The target was a bacterial protein from the Terrabacteria group with a putative pyridoxamine 5'-phosphate oxidase domain. Its site spanned several strands, neighbouring loops and a short helical stretch.

Target sequence: MSTQQFTRNIDLDSARDLLERVPRACIGFADAQGPQAQPVTFVWLDKRYFIGIPDAVKRQPDAGQEVVLLVDEGVFFYDLRAVYVRGHVQPTLPPPNAQGSHRWFELFPIKIVAWDYGTLHEVEVPDEH

The starting design was a 94-residue helical minibinder that could not be placed on the target with confidence.

Starting sequence: GGEDIFEALEAKFELMKKISKKSGDKFFQSLAEEAEEAFEELKSDDDDDDNDELLLELQRILNAFFMIYFEENDDSELESEFEEFFFELKKELQ

Predicted complex (target, then binder):
Amino acid sequence: MSTQQFTRNIDLDSARDLLERVPRACIGFADAQGPQAQPVTFVWLDKRYFIGIPDAVKRQPDAGQEVVLLVDEGVFFYDLRAVYVRGHVQPTLPPPNAQGSHRWFELFPIKIVAWDYGTLHEVEVPDEH
Amino acid sequence: GGEDIFEALEAKFELMKKISKKSGDKFFQSLAEEAEEAFEELKSDDDDDDNDELLLELQRILNAFFMIYFEENDDSELESEFEEFFFELKKELQ
Repeated sequence: MSTQQFTRNIDLDSARDLLERVPRACIGFADAQGPQAQPVTFVWLDKRYFIGIPDAVKRQPDAGQEVVLLVDEGVFFYDLRAVYVRGHVQPTLPPPNAQGSHRWFELFPIKIVAWDYGTLHEVEVPDEH
Repeated sequence: GGEDIFEALEAKFELMKKISKKSGDKFFQSLAEEAEEAFEELKSDDDDDDNDELLLELQRILNAFFMIYFEENDDSELESEFEEFFFELKKELQ
């Protein structure tokens, strides 16, 4: 069935700027207390994914734990652009220029998806063009 | 402006509450409660600078909630409700 021509999915290269600018980032993971969503500092360097979580955050992912990373921008739902990365994390040293008050992890991806909700909406107003 | 952003966040918050009740999952209900506390603080705040930071933080939580929920759950009915709400909200803001 080829009904996905209007999907929000885009090629990752089209969302590369999100990984470089990092307007905002968060992760989701699950532990014994259930799923957790947490704002994070994200650094994309040499196509590697580094996640900084403030030391003050009580629930931290474990070594080898599967997490999902969302790097996104948009003021409203309809202008949302995002990159979603699922993978496993390992503790790591802070990347260059990192702040010292975070615990750092490297995320090793197993799935990457990029979305663009806003650009597709504006392109779909053809009667005025 | 700023009133339009506040209405959009309130609408996202109400949709999150609807989704969390429908799911029955304690994790998403807990996130909805945390977002409610942040939203109540936003409504009672007199300081415009604090309001801007609270708006951004609430939006991050709501975006994480929806994106993680829909990517982790095969819940096309709720995703369709989210998309319809999203389109209707866009029409109201125009």

All structures and mutation effects were inferred from computational predictions, and none was measured. Each mutant was built on the best design so far, and its mutations were dropped unless described as kept.

## Mutant 1

Relative to the starting design, E71Q+K90R made a poorer predicted binder. It removed a negative charge from binder helix 3 and exchanged one basic residue for another in helix 4. Neither design had a reliable pose to explain the loss.

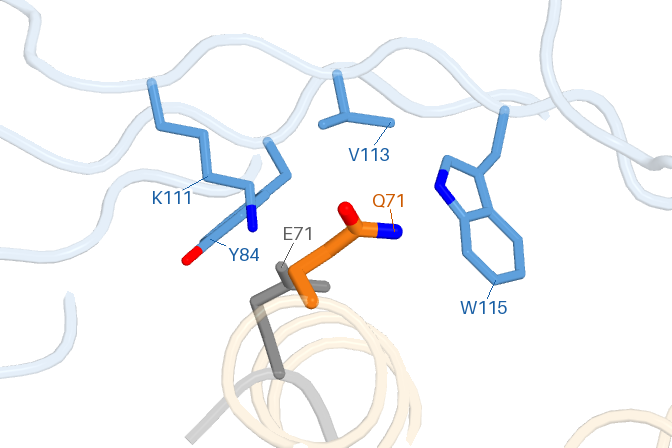
E71Q near target Tyr84, Lys111 and Trp115, with the old side chain gray, the new one orange and target residues blue. Here and below, any dashes link polar atoms that lie close in one sampled model; some don't hold up in repeat predictions, and the text doesn't count them.

## Mutant 2

In the F66A+E83D mutant, modelled binding was weaker than at the start. Binder helix 3 lost an aromatic ring and an acid in helix 4 was shortened, but their target partners were uncertain.

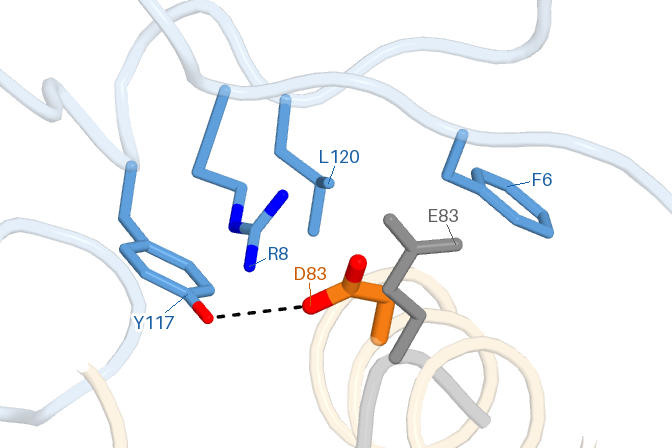
E83D near target Phe6, Arg8 and Tyr117, with the old binder laid onto the new pose.

## Mutant 3

With E83D+F87E, the target was expected to be held more weakly. The same shortened acid now came with a charge in place of a ring, both in binder helix 4. No dependable contacts emerged.

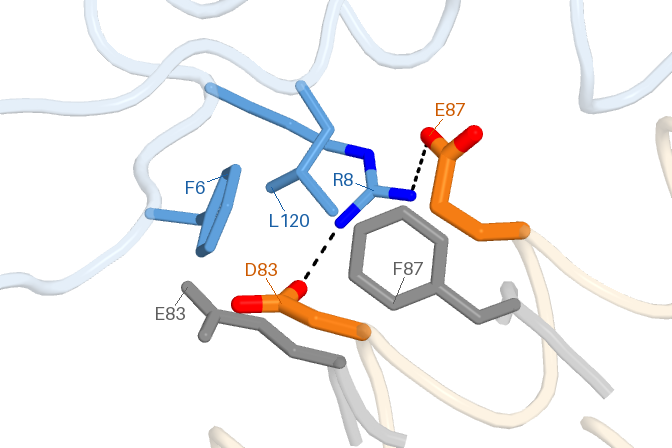
E83D+F87E near target Phe6, Arg8 and Leu120, with the old binder laid onto the new pose.

## Mutant 4

After Q59T+E72I, predicted affinity decreased. Both mutations put beta-branched residues into binder helix 3. These generally suit helices less well, a possible cause given no trustworthy pose to inspect.

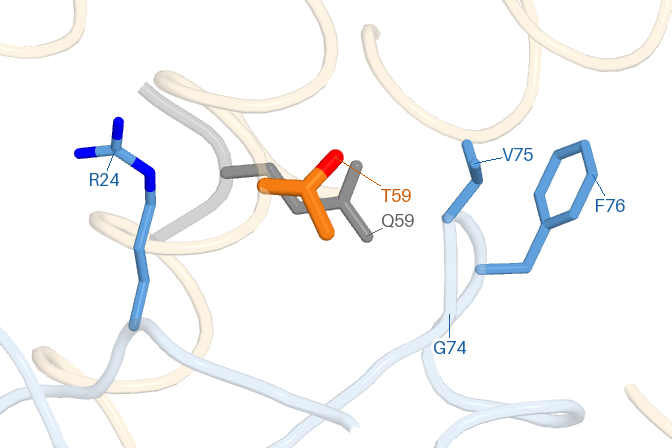
Q59T beside target Arg24, Gly74, Val75 and Phe76.

## Mutant 5

I68L+E71R gave a poorer modelled binder than the starting design. It reshaped a hydrophobic side chain and reversed a charge in binder helix 3, whose placement remained unresolved.

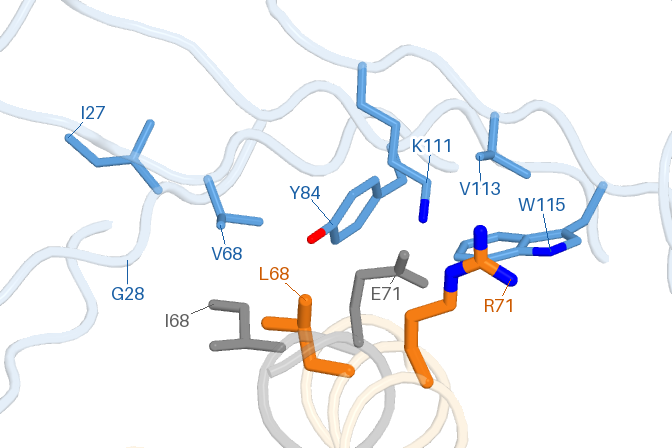
I68L+E71R near target Val68, Tyr84, Lys111 and Trp115.

## Mutant 6

In E72S+F82L, computed binding was weaker than at the start. Binder helix 3 gave up an acid and helix 4 an aromatic ring, with no reliable contacts to show which mattered.

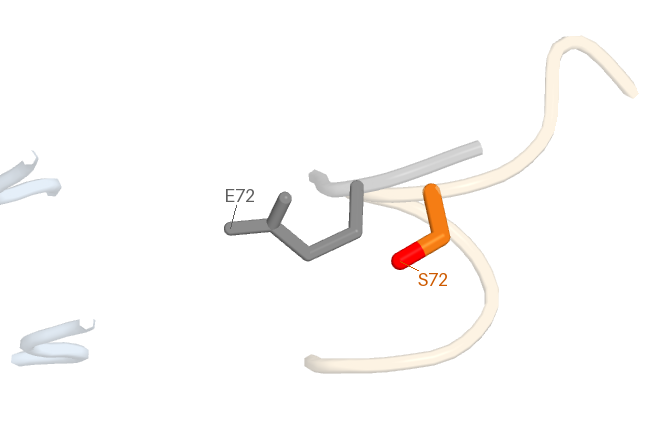
E72S, with the old binder laid onto the new pose and no target residue close enough to draw.

## Mutant 7

With A64W+E72M, the predicted hold on the target loosened. Adding hydrophobic bulk to binder helix 3 in this way did not settle the pose, so the loss went unexplained.

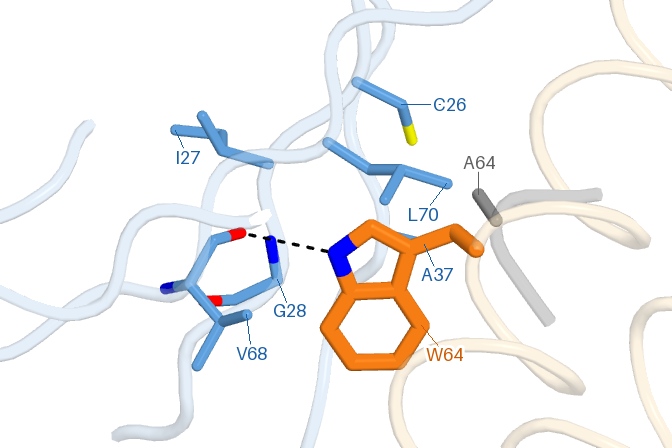
A64W near target Cys26, Ala37, Val68 and Leu70.

## Mutant 8

After E34Q+L56Y, predicted affinity increased, and both mutations were kept in the new best design so far. The binder now took a credible pose. Its Gln34, in helix 2, rested on target Gln36 and Ala37 and hydrogen-bonded to the Ala37 backbone. Its Tyr56, in helix 3, lay against target Arg24.

Glutamine can donate a hydrogen bond where charged glutamate cannot, and aromatic rings pair well with arginine. Either mutation could have supplied the gain.

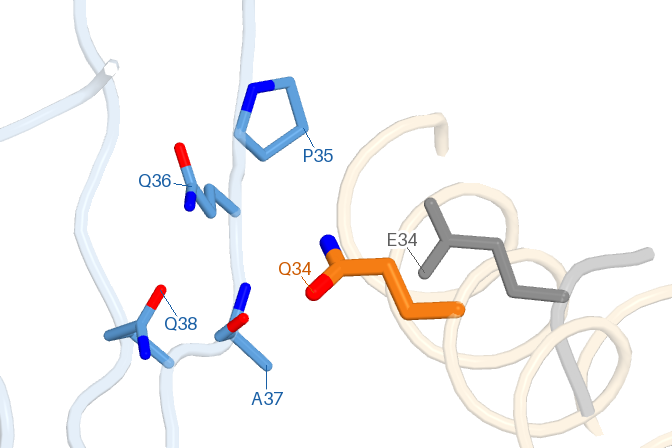
E34Q beside target Pro35, Gln36, Ala37 and Gln38.

## Mutant 9

Relative to mutant 8, N63F+M67T made a poorer predicted binder. In helix 3, binder Asn63 had hydrogen-bonded to target Asp72 and the Gly74 backbone, while binder Met67 had reached a patch including target Leu70, Tyr84 and Trp115. Phenylalanine cannot make those bonds and threonine lacks methionine's reach, which may explain why the pose became uncertain.

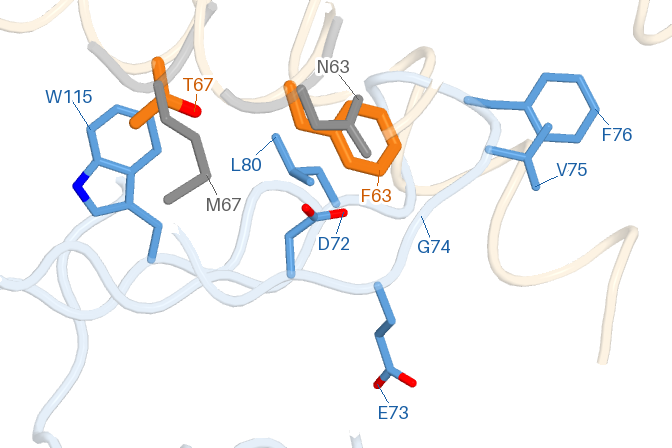
N63F+M67T laid onto the earlier pose, near target Asp72, Gly74, Leu80 and Trp115.

## Mutant 10

In K12E+E83D, modelled binding was about as strong as in mutant 8, which remained the best design so far. In helix 1, binder position 12 lost its hydrogen bond to the target Val75 backbone and its contact with Phe76, retaining Phe77. Binder position 83 left target Phe77 but gained a salt bridge to Arg8 and a hydrogen bond to Tyr117.

The pose shifted, and binder Gln34 lost its hold on target Ala37 while new contacts formed along helix 3. Gains and losses apparently balanced.

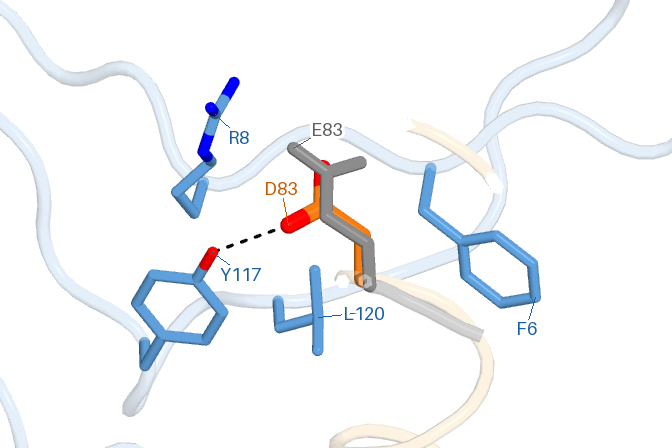
E83D near target Phe6, Arg8, Tyr117 and Leu120, with the old binder laid onto the new pose.

## Mutant 11

With I68R+F87L, the target was expected to be held far more weakly. Binder Ile68 had contacted target Leu70, and binder Phe87 had leaned on target His121. The mutant had no reliable pose. A charge at a hydrophobic contact was a plausible cause, though the lost ring could also have contributed.

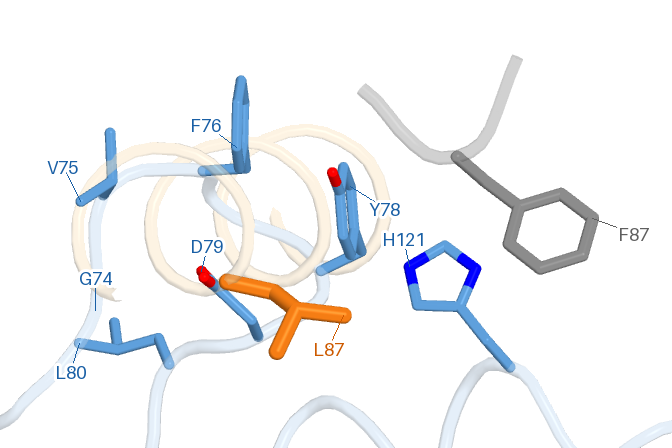
F87L laid onto the earlier pose, near target Phe76, Tyr78 and His121.

## Mutant 12

After E79L+F87N, predicted affinity fell. In helix 4, binder Glu79 had made a salt bridge to target Arg8 and a hydrogen bond to Tyr117, neither available to leucine. Binder Asn87 also lacked the ring that had met target His121. The pose became doubtful, perhaps because this helix lost both supports.

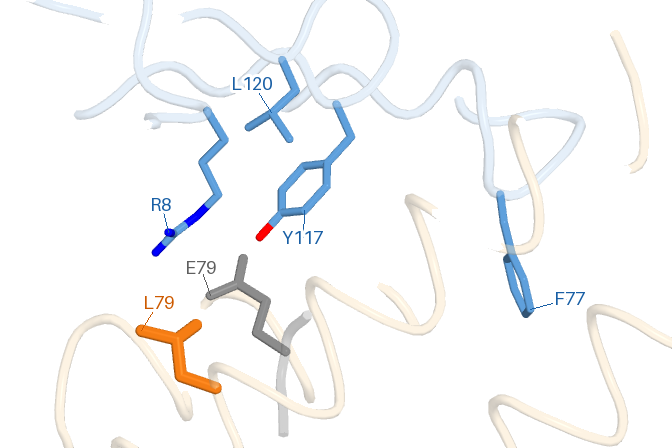
E79L near target Arg8, Phe77, Tyr117 and Leu120.

## Mutant 13

I68T+E83D gave a poorer computed binder than mutant 8, with uncertain placement. Binder Ile68 had met target Leu70, and binder Glu83 had lain against target Phe77 and Tyr117. Because E83D was tolerated in mutant 10, the smaller, more polar threonine was the likelier cause, although neither mutation was tested alone.

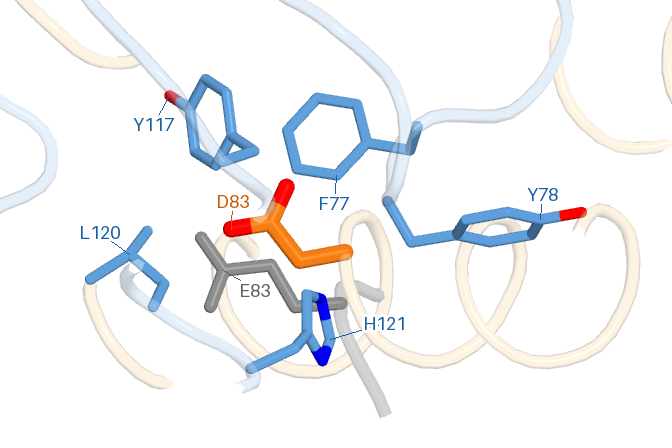
E83D laid onto the earlier pose, near target Phe77, Tyr117 and His121.

## Mutant 14

In F70H+E83A, predicted binding was weaker than in the best design so far. Binder Phe70, in helix 3, had only grazed target Arg8, Phe77 and Trp115. Cutting binder Glu83 back to alanine probably cost packing against target Phe77 and Tyr117, but the new pose was too uncertain to confirm this.

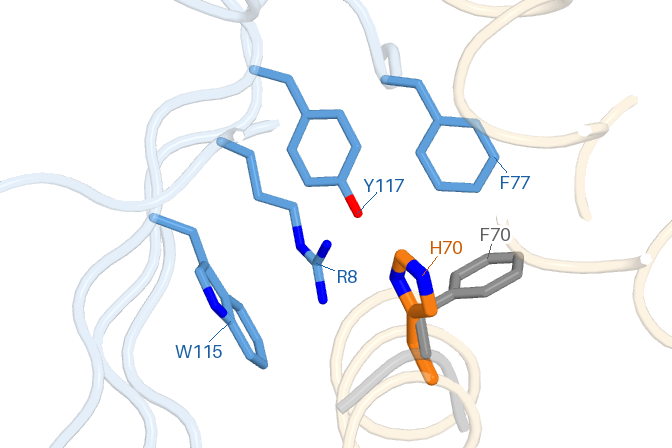
F70H near target Arg8, Phe77, Trp115 and Tyr117.

## Mutant 15

With A64L+S80I, the target was predicted to be held far more tightly, and both mutations were kept. In helix 3, binder Ala64 had touched target Cys26 and Leu70, whereas leucine met Cys26 and Ala37. In helix 4, binder Ser80 had lacked a steady partner, and isoleucine just brushed target Phe6. Binder Leu31 and Ile61 gained contacts with target Gln36 and Ala37 respectively, although a hydrogen bond to the target Pro35 backbone was lost.

Leucine may have filled space over the strands better than alanine, but its effect was not isolated. The bulkier tryptophan had accompanied a loss in mutant 7, on a different background.

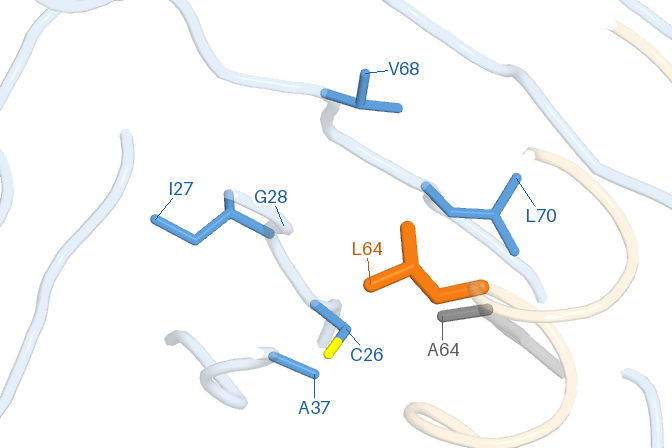
A64L near target Cys26, Ile27, Ala37 and Leu70.

## Mutant 16

After F66A+E79K, computed affinity dropped far below that of mutant 15. Binder Glu79 had bonded to target Arg8 and Tyr117, while lysine placed a like charge beside that arginine. Binder Phe66 had only skimmed target Phe77 and Trp115, and alanine still contacted Phe77. Charge reversal thus seemed the likelier cause, and a new salt bridge from binder Glu83 to target Arg8 did not compensate.

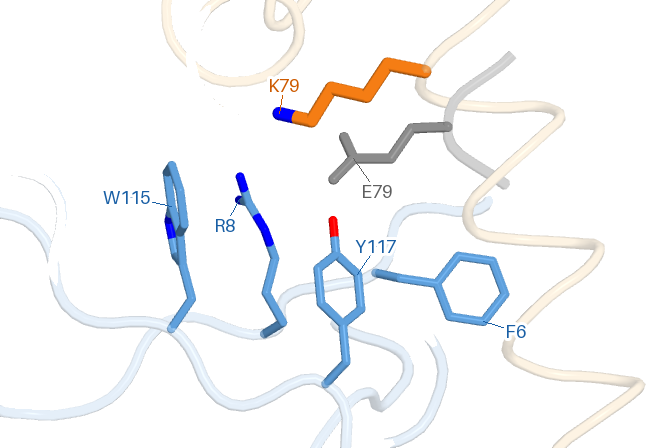
E79K near target Phe6, Arg8, Trp115 and Tyr117.

## Mutant 17

Relative to mutant 15, R60L+F70L made a far poorer predicted binder. In helix 3, binder Arg60 had formed a salt bridge with target Asp72 and a hydrogen bond to the Gly74 backbone. Leucine instead sat against target Ala25 and Cys26. Binder position 70 stayed marginal with either residue, suggesting that the lost polar bonds mattered most.

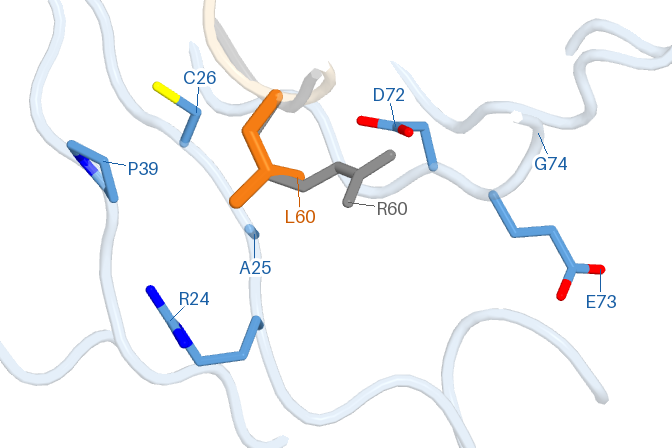
R60L near target Ala25, Cys26, Asp72 and Gly74.

## Mutant 18

In A8I+L31I, modelled binding was far stronger than in mutant 15, and both mutations were kept. Binder position 8, in helix 1, still met target Phe76, and binder position 31, in helix 2, still met target Gln36 and Ala37. Elsewhere, binder Phe87 gained contact with target Tyr78. Isoleucine may have covered the target's Phe76 ring better than alanine, but the nearly unchanged contacts did not explain so large a gain.

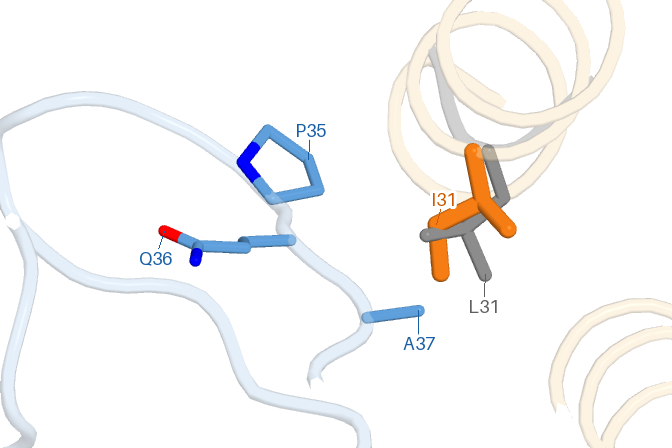
L31I beside target Pro35, Gln36 and Ala37.

## The resulting design

Mutant 18 was the best overall, carrying A8I+L31I+E34Q+L56Y+A64L+S80I. It had a confidently modelled interface and far better predicted binding than the start.

Final sequence: GGEDIFEILEAKFELMKKISKKSGDKFFQSIAEQAEEAFEELKSDDDDDDNDELLYELQRILNLFFMIYFEENDDSELEIEFEEFFFELKKELQ

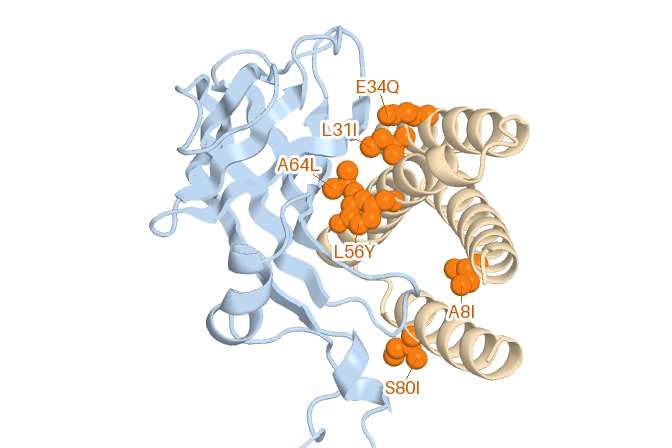
The final complex, with the target pale blue, the binder pale orange and side chains changed from the start as orange spheres.

## What the target wanted

The predictions favored medium-sized hydrophobic side chains over the target's strands: binder Ile31, Leu64, Met67 and Ile68, against a surface including target Cys26, Ala37, Val68 and Leu70. Binder Ile8 and Phe87 covered target Phe76 and Tyr78 in the aromatic loop. An amide at binder position 34 and an aromatic ring at 56 arrived together with the first credible pose.

They also favored matched polar partners: binder Arg60 and Asn63 for target Asp72 and the Gly74 backbone, and binder Glu79 for target Arg8 and Tyr117. In the final model, binder Glu71 paired with target Arg8 and Lys111, and binder Glu72 with target Arg86. Every mutant replacing either acid had fared worse.

Because mutations came in pairs, each preference remained an inference. Within that limit, the predictions argued against removing or reversing the binder's charge at 79, placing hydrophobic residues at 60 or 63, placing polar ones at 67 or 68, and giving up the ring at 87.